The starting design is an 81-residue minibinder that lays a strand alongside a strand of its target, a short-chain dehydrogenase/reductase from Pseudomonadota, and rests its helices on the surrounding surface.

Target sequence: MCRAVLSVMRKNRSGHIFNISSIAGVNAMAGASVYSASKFAVSGFSEALAQEVAGFGIKVTAVQPGAFQTDFLDPSSAHFADQGIEDYNAFSEKIVAASNANNHQQKGDPDKLAQALLSLSNDADVPPRFLAGSDAINMANSRLATLGAELQNWENLSRSTDNG

Starting binder: QSKKPKNPIALNFSFGPPPLGEFIFQLRVLITLRKKVGSKIIDISIDEQLAELEKASPGFSKEERETVKEFRRLWEKLKKQ

The predicted pose of the binder on its target:
């Protein structure tokens, strides 16, 4: 899927790939096991890819959005109309209508996420994972605490499988 | 305040068809990015996202499939600008 993008970025020796995972790719959710598995795969793929392409000047970040209940309207609706802007509005209106038909804009504010990704792309210190939203941060902290406790509680048994 | 892009941005989503709402949200992010920075790489990302949506669309309702076709038609028009 990202081969065409990589080909262009490798030729340019620049670029920033954002692989869209989910908080479900950090902290799996009951009732969504297949979805969580697919998002865990995106997260792992992203982290491996980041290492593989760093030498070409390409940055790779796994974006892990939470599920926000946020109404969204593109603020560009205030722009003067011209042919390009009018076509953007038609496309945007269709997207918003489809969003409403699916109920809930639970993926956060697209404009704020786009701005955050732009900010990351302009930063020299690019993280390999970016959690988007307060719910994503909270769930990630919960996962860290659980994993930490499991490692400590089971360390002796875990190490007992060593040879020798 | 100049918002010059330093790096071309691409979004990638793989590993099976995500829920339709997630596709729609990601398209909204890509269109917003295209309006702010505009680049051939963002257009490639939008093309790939629409292709994934189209690939998943046989499992959608008739009305949802028509919406996907309309997304493609509008995108092809916008892309020529």
């Amino acid at each position: 899927m990202c081969r065409a993008v990589l080909s262009v970025m490798r030729k340019n020796r620049s670029g920033h790939i954002f692989n869209i995972s989910s908080i479900a790719g950090v902290n799996a959710m009951a009732g969504a096991s297949v979805y969580s598995a697919s998002k865990f795969a995106v997260s792992g793929f992203s982290e491996a890819l980041a290492q593989e392409v760093a030498g070409f000047g390409i940055k790779v970040t796994a974006v892990q959005p939470g599920a926000f209940q946020t109404d969204f309207l593109d603020p560009s609706s205030a722009h003067f109309a011209d042919q390009g802007i009018e076509d953007y509005n038609a496309f945007s209106e269709k997207i918003v209508a489809a969003s409403n038909a699916n109920n809930h804009q639970q993926k956060g504010d697209p404009d704020k996420l786009a701005q955050a990704l732009l900010s990351l792309s302009n930063d020299a210190d690019v993280p390999p994972r970016f959690l988007a939203g307060s719910d994503a941060i909270n769930m990630a902290n919960s996962r860290l605490a659980t994993l930490g406790a499991e490692l400590q509680n089971w360390e002796n048994l875990s190490r007992s499988t060593d040879n020798g | 305040q100049s918002k010059k892009p330093k790096n071309p941005i691409a979004l990638n989503f793989s590993f099976g068809p995500p829920p339709l709402g997630e596709f729609i949200f990601q398209l909204r992010v890509l269109i917003t990015l295209r309006k702010k920075v505009g680049s051939k790489i963002i257009d490639i990302s939008i093309d790939e996202q629409l292709a994934e949506l189209e690939k998943a669309s046989p499992g959608f309702s008739k009305e949802e499939r028509e919406t996907v076709k309309e997304f493609r038609r509008l995108w092809e028009k916008l892309k020529k600008q």

Binder residues Pro8, Ala10 and Asn12 form backbone hydrogen bonds along target His16, Phe18 and Ile20. The first helix covers target Pro110 and Ala114, while the third lies against target Phe91 and Lys94. Residues belong to the binder unless marked as the target's. All structures and binding effects are computed rather than measured, and may be mistaken.

For tryptophan in place of Leu33, the predicted binding verdict is neutral. On the first helix, leucine touches target Ala114, while the larger ring also reaches target Phe18, Leu117 and Leu118 and hydrogen-bonds to the alanine's backbone. Contacts lost elsewhere, with target Ser121 and Asp111, may offset that gain. The starting sequence remains the working design.

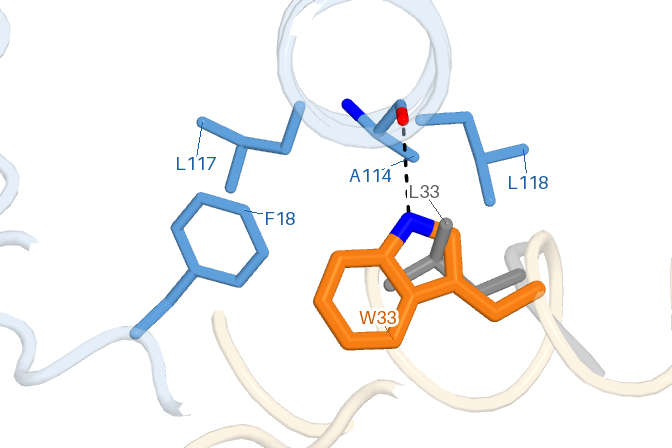
Tryptophan in place of Leu33, with the old side chain gray, the new one orange, and target Phe18, Ala114, Leu117 and Leu118 blue. These views use one predicted model apiece and draw its polar contacts as dashes; the description keeps to bonds found in a majority of the models.

Here methionine in place of Ile31, with asparagine in place of Val37, keeps modelled binding steady. The pose shifts and position 31 leaves target Tyr88 and Phe91, while loop position 37 still meets target Leu118. Those aromatic contacts therefore seem dispensable. Neither mutation is kept.

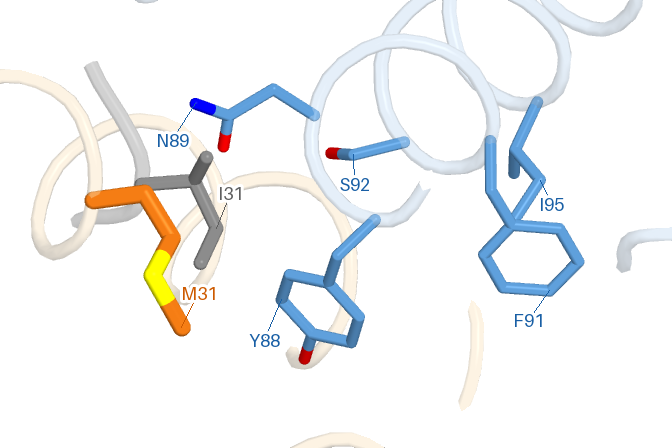
Methionine in place of Ile31, near target Tyr88, Phe91 and Ile95.

Leucine in place of Pro8, with arginine in place of Pro18, is predicted to enhance affinity over the working design. Position 8 keeps its backbone bond to target His16 but trades target Ser14 and Gly15 for target Asn12. Arg18 only grazes target Lys39, Phe13 gains target Ile20, and Asn7 loses its contacts. Replacing either rigid proline might help its loop settle. Both mutations carry forward.

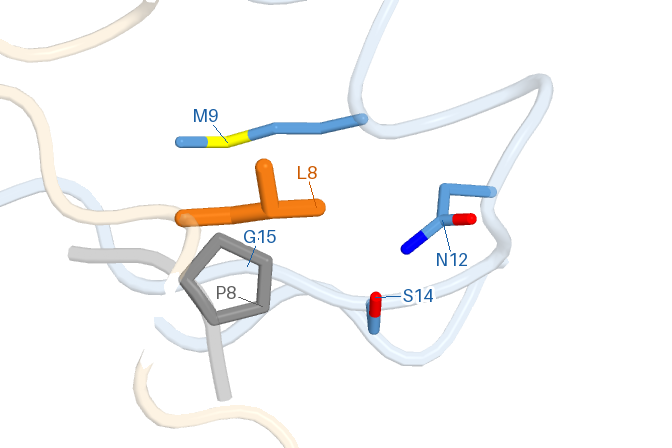
Leucine in place of Pro8, with target Met9, Asn12, Ser14 and Gly15.

In the model, leucine in place of Phe25 and alanine in place of Val29 render the binder far less sticky toward the target. The original pair covers target Pro110, Leu113 and Ala114, whereas the mutant cannot be placed reliably. Shrinking both probably leaves this hydrophobic patch underfilled, and the mutant is dropped.

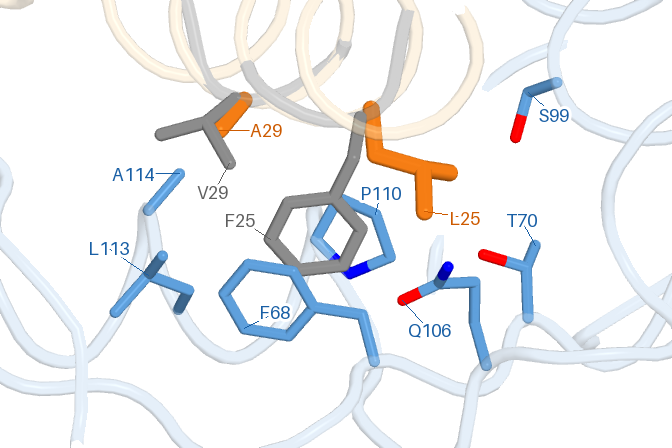
Leucine in place of Phe25 and alanine in place of Val29, near target Pro110, Leu113 and Ala114.

With glutamine in place of Phe23 and tyrosine in place of Phe60, predicted affinity is improved. Neither position holds a lasting target contact before or after. The binder shifts, taking Ile24 off target Ala98 and Ser99 and Ile31 off target Phe91, but these losses do not explain the gain. This mutant becomes the working design.

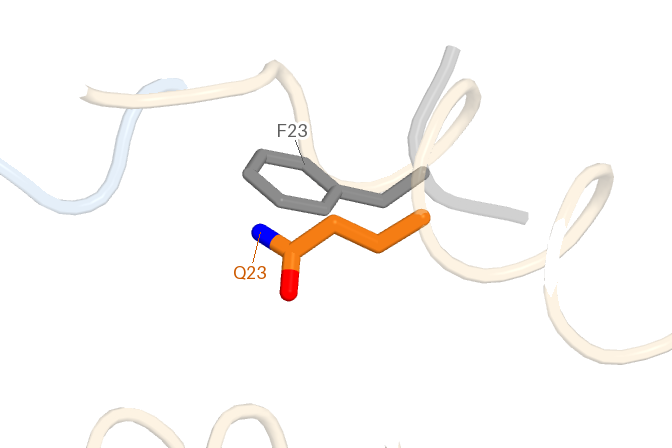
Glutamine in place of Phe23, with no target residue close enough to draw.

If histidine in place of Arg18 and glutamate in place of Ile44 are tested together, they are expected to come out behind the working design. Histidine turns a glancing contact with target Lys39 into a hydrogen bond, while position 44, on the second helix, stays clear of the target. The contacts offer no clear cause, and neither mutation is retained.

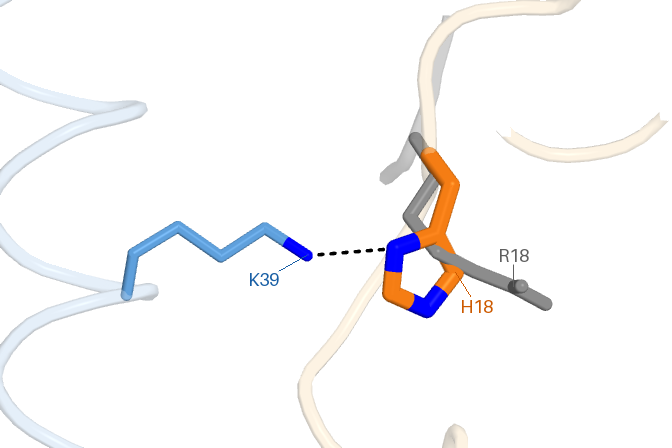
Histidine in place of Arg18, beside target Lys39.

For tryptophan in place of Lys4, the computed verdict on binding is unfavorable. The lysine, in the N-terminal loop, has no stable partner, whereas tryptophan lies against target Val8 and Asn12. The accompanying change of pose may cost more than this packing supplies. Lys4 stays.

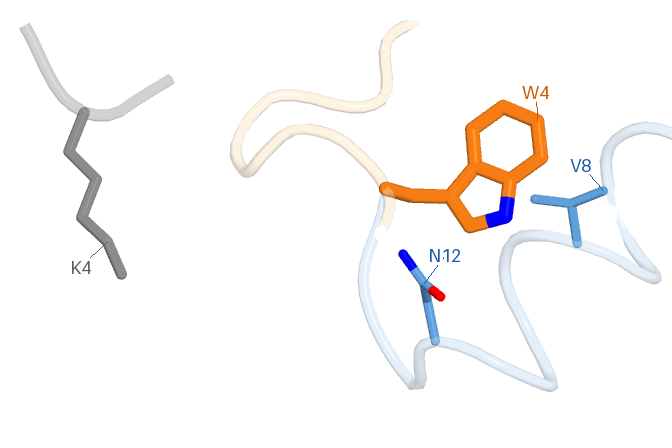
Tryptophan in place of Lys4, near target Val8 and Asn12, with the old binder laid onto the new pose.

Here leucine in place of Ile31, with alanine in place of Ile44, raises predicted binding. Neither helical position engages the target steadily in either form. As the pose adjusts, Ala10 takes over from Ile41 against target Val5, and Phe15 leaves target Val42. The benefit may be indirect, arising from how the helices settle. Both mutations join the working design.

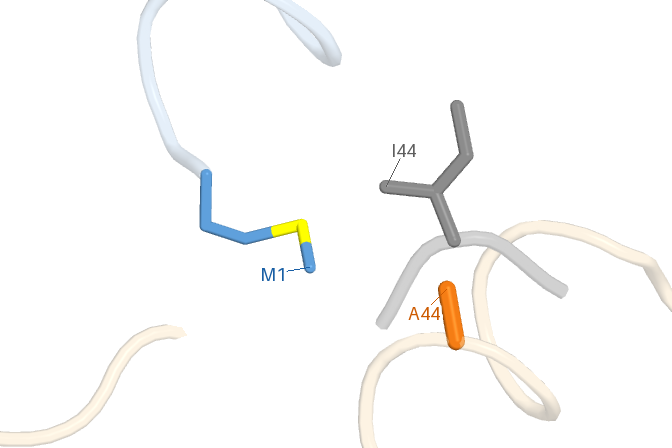
Alanine in place of Ile44, near target Met1.

Valine in place of Lys36 is predicted to reduce affinity sharply compared with the working design. Both side chains touch target Leu118, but only lysine hydrogen-bonds to target Gln115. Gln26 also loses target Ile20, although Phe15 and Glu22 gain packing. Lysine's reach, charge or greater helix propensity may matter at this end of the first helix, and it is retained.

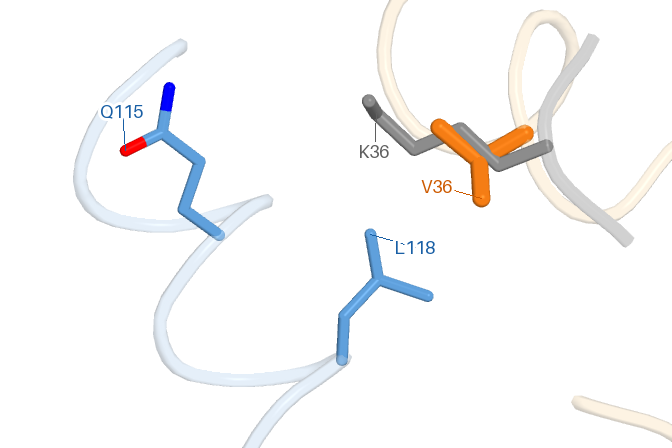
Valine in place of Lys36, with target Gln115 and Leu118.

Serine in place of Gln1 leaves the modelled binder about as sticky as before. Neither residue settles against the target, as is plausible for a free chain end. The working design is unchanged.

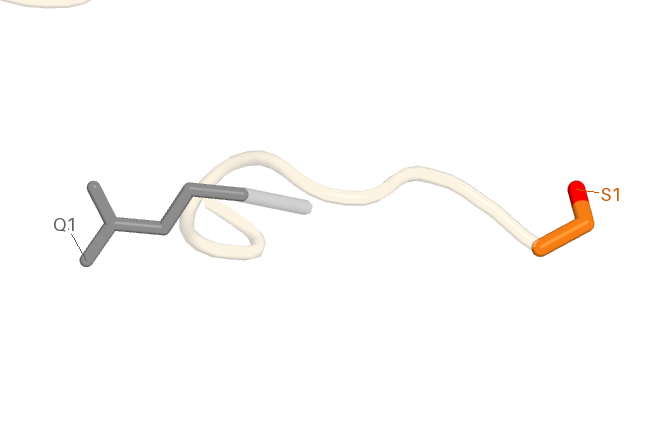
Serine in place of Gln1, with the old binder laid onto the new pose and no target residue close enough to draw.

With isoleucine in place of Phe13 and tryptophan in place of Val29, expected affinity is severely compromised. Position 13 moves from target Ile20 to target Asn19 and Phe45. Position 29 keeps target Leu113 but exchanges target Pro110 and Ala114 for target Ile20 and Leu117, while Leu8 and Leu11 lose packing. The bulky ring may push the binder out of position, though either mutation could be responsible. Both are discarded.

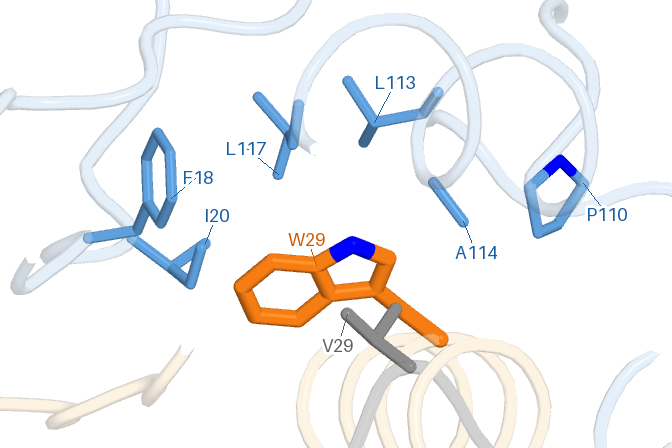
Tryptophan in place of Val29, among target Ile20, Pro110, Leu113, Ala114 and Leu117.

A mutant with glutamine in place of Arg28 and aspartate in place of Ile41 is expected to fall behind the working design. Position 28 still rests on target Pro110, and position 41 still only brushes target Val5. However, the pose shifts and Lys36 loses its bond to target Gln115. The move toward negative charge may act indirectly, and the pair is set aside.

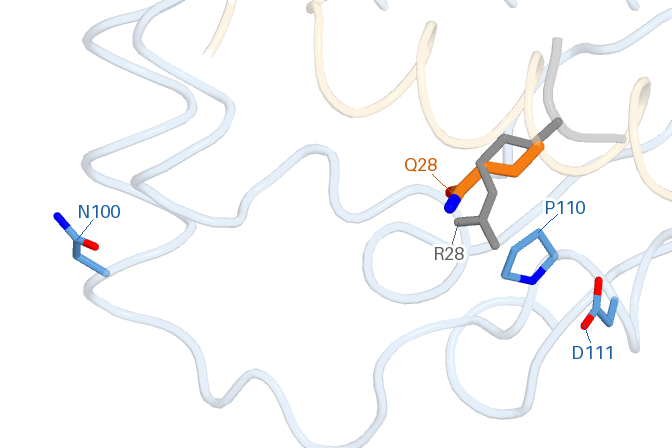
Glutamine in place of Arg28, near target Asn100, Pro110 and Asp111.

For glutamine in place of Asn7 together with isoleucine in place of Phe13, the predicted verdict is strongly unfavorable. The longer amide touches target Ser121 without asparagine's hydrogen bonds, and position 13 loses target Ile20 with nothing in return. Isoleucine here has now appeared in two very poor mutants, which casts suspicion on it without isolating its effect. Asn7 and Phe13 stay.

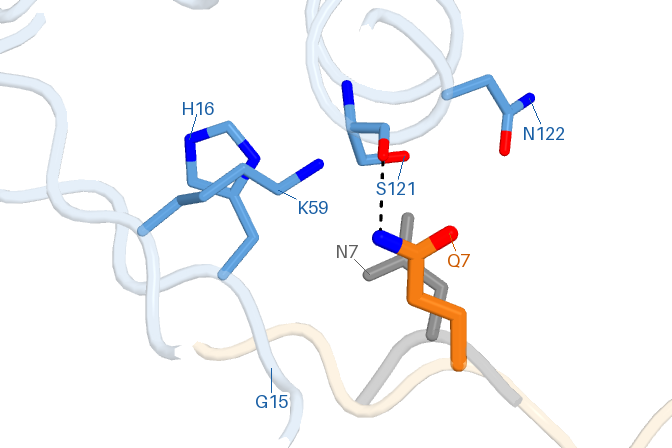
Glutamine in place of Asn7, near target His16, Ser121 and Asn122.

Here arginine in place of Leu33, with alanine in place of Val37, greatly lowers computed binding. The original residues lie on target Ala114 and Leu118, and no trustworthy pose emerges for the mutant. Earlier mutants tolerate tryptophan at 33 and asparagine at 37, so charge on a hydrophobic surface is a plausible cause, though alanine may contribute. Neither is adopted.

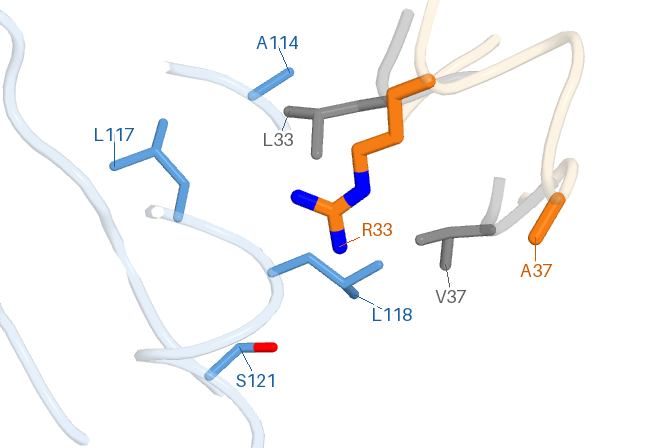
Arginine in place of Leu33 and alanine in place of Val37, laid onto the earlier pose beside target Ala114, Leu117 and Leu118.

Aspartate in place of Glu22, with leucine in place of Ile41, is predicted to reduce affinity greatly. The shorter acid preserves the hydrogen bond to target Tyr35 and the salt bridge to target Lys39, but loses target Gln69. Position 41 goes from skimming target Val5 to touching target Met9. Either change may drive the shift that costs Phe25 and Val29 part of their packing. The working design stands.

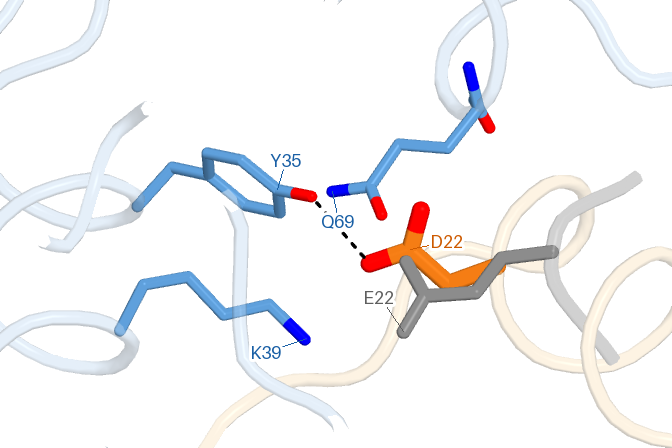
Aspartate in place of Glu22, with target Tyr35, Lys39 and Gln69.

Asparagine in place of Leu8 and phenylalanine in place of Leu11 make the binder less sticky in the prediction. Position 8 retains its backbone bond but gives up target Met9 and Asn12, perhaps because a polar amide packs less well there. On the strand, Phe11 meets the same target residues as leucine, while elsewhere Lys36 loses its hydrogen bond. Both leucines remain.

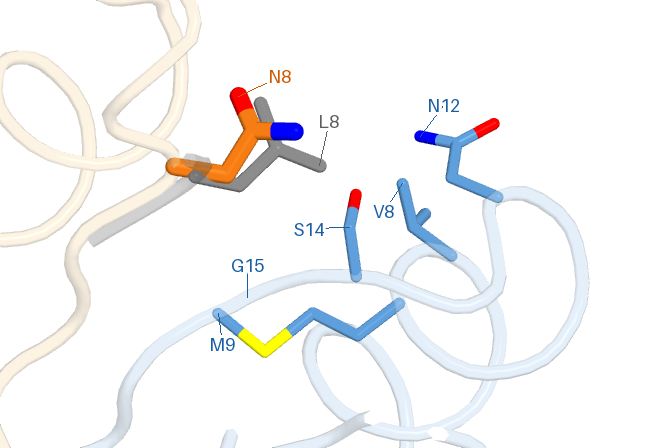
Asparagine in place of Leu8, near target Val8, Met9 and Asn12.

With leucine in place of Phe71, computed affinity is improved. By this stage the position, on the third helix, has no persistent target contact, and leucine adds none. The pose shifts, bringing Pro19 onto target Phe80 but also Glu64 near the like-charged target Asp74. The smaller side chain may help indirectly by letting the binder reseat. It enters the working design.

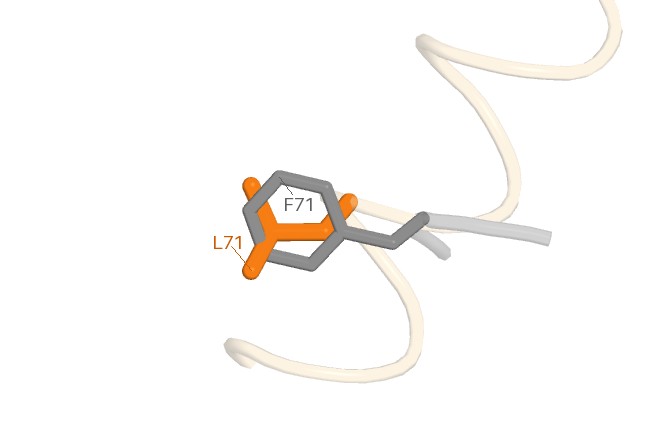
Leucine in place of Phe71, with no target residue close enough to draw.

If phenylalanine in place of Arg18 and asparagine in place of Lys36 are tested, the prediction puts them behind the working design. Position 18 makes fuller contact with target Lys39, and position 36 keeps target Leu118. However, target Ile20 loses both its backbone bond to Asn12 and its packing with Phe13, suggesting a frayed strand pairing. Lys36 already lacks its bond to target Gln115 here, so that bond cannot explain the decline. Neither mutation is kept.

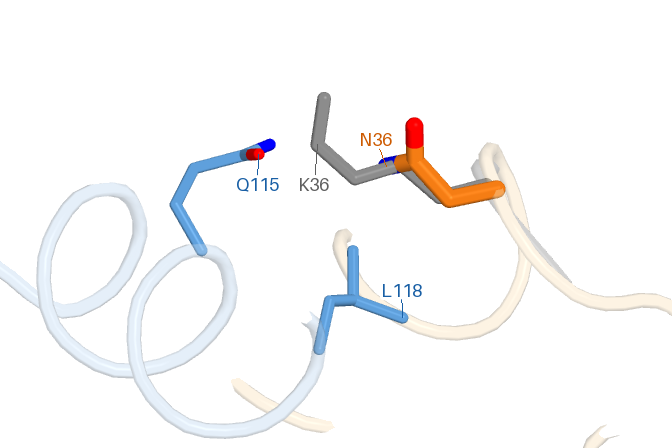
Asparagine in place of Lys36, with target Gln115 and Leu118.

The best design overall carries leucine in place of Pro8, Ile31 and Phe71, arginine in place of Pro18, glutamine in place of Phe23, alanine in place of Ile44 and tyrosine in place of Phe60. It is predicted to bind far better than the start, with a confidently modelled interface.

Final binder: QSKKPKNLIALNFSFGPRPLGEQIFQLRVLLTLRKKVGSKIIDASIDEQLAELEKASPGYSKEERETVKELRRLWEKLKKQ

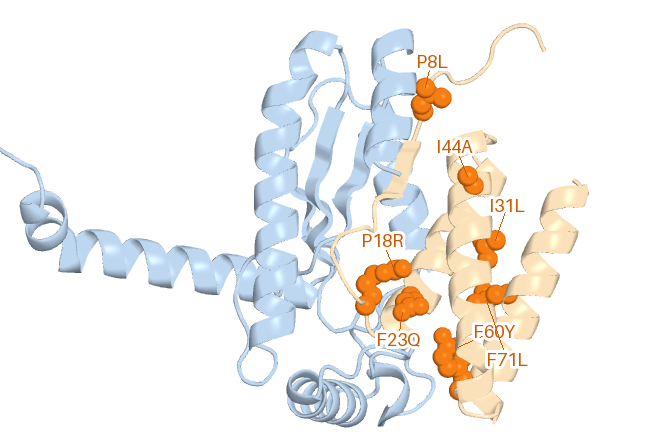
The final complex, with the target pale blue, the binder pale orange and side chains that differ from the start as orange spheres.

The predictions favor a binder that pairs its backbone at positions 8, 10 and 12 with target His16, Phe18 and Ile20. Hydrophobic side chains support that pairing: Leu8 on target Met9, Ile9 and Leu11 on target Phe18, Phe13 on target Ile20, and Phe15 on target Val42 and Phe45. Along the first helix, the favored set is glutamate at 22 toward target Tyr35, an aromatic ring at 25 and a compact valine at 29 around target Pro110, a nonpolar residue at 33 on target Ala114, and lysine at 36 by target Leu118. In the final pose, Pro19 also nestles among target aromatic rings, while Leu20 and Gly21 make backbone bonds to target Ser77.

The models disfavor shrinking positions 25 and 29 together, replacing Lys36 with a short residue, and adding tryptophan at 4. Tryptophan at 29, arginine at 33, isoleucine at 13 and aspartate at 22 also look risky, though each appears only alongside another mutation. Extra contacts alone are a poor guide: most retained mutations lie outside the direct interface, so the predictions favor preserving the strand pairing and hydrophobic helix face while varying the residues around them.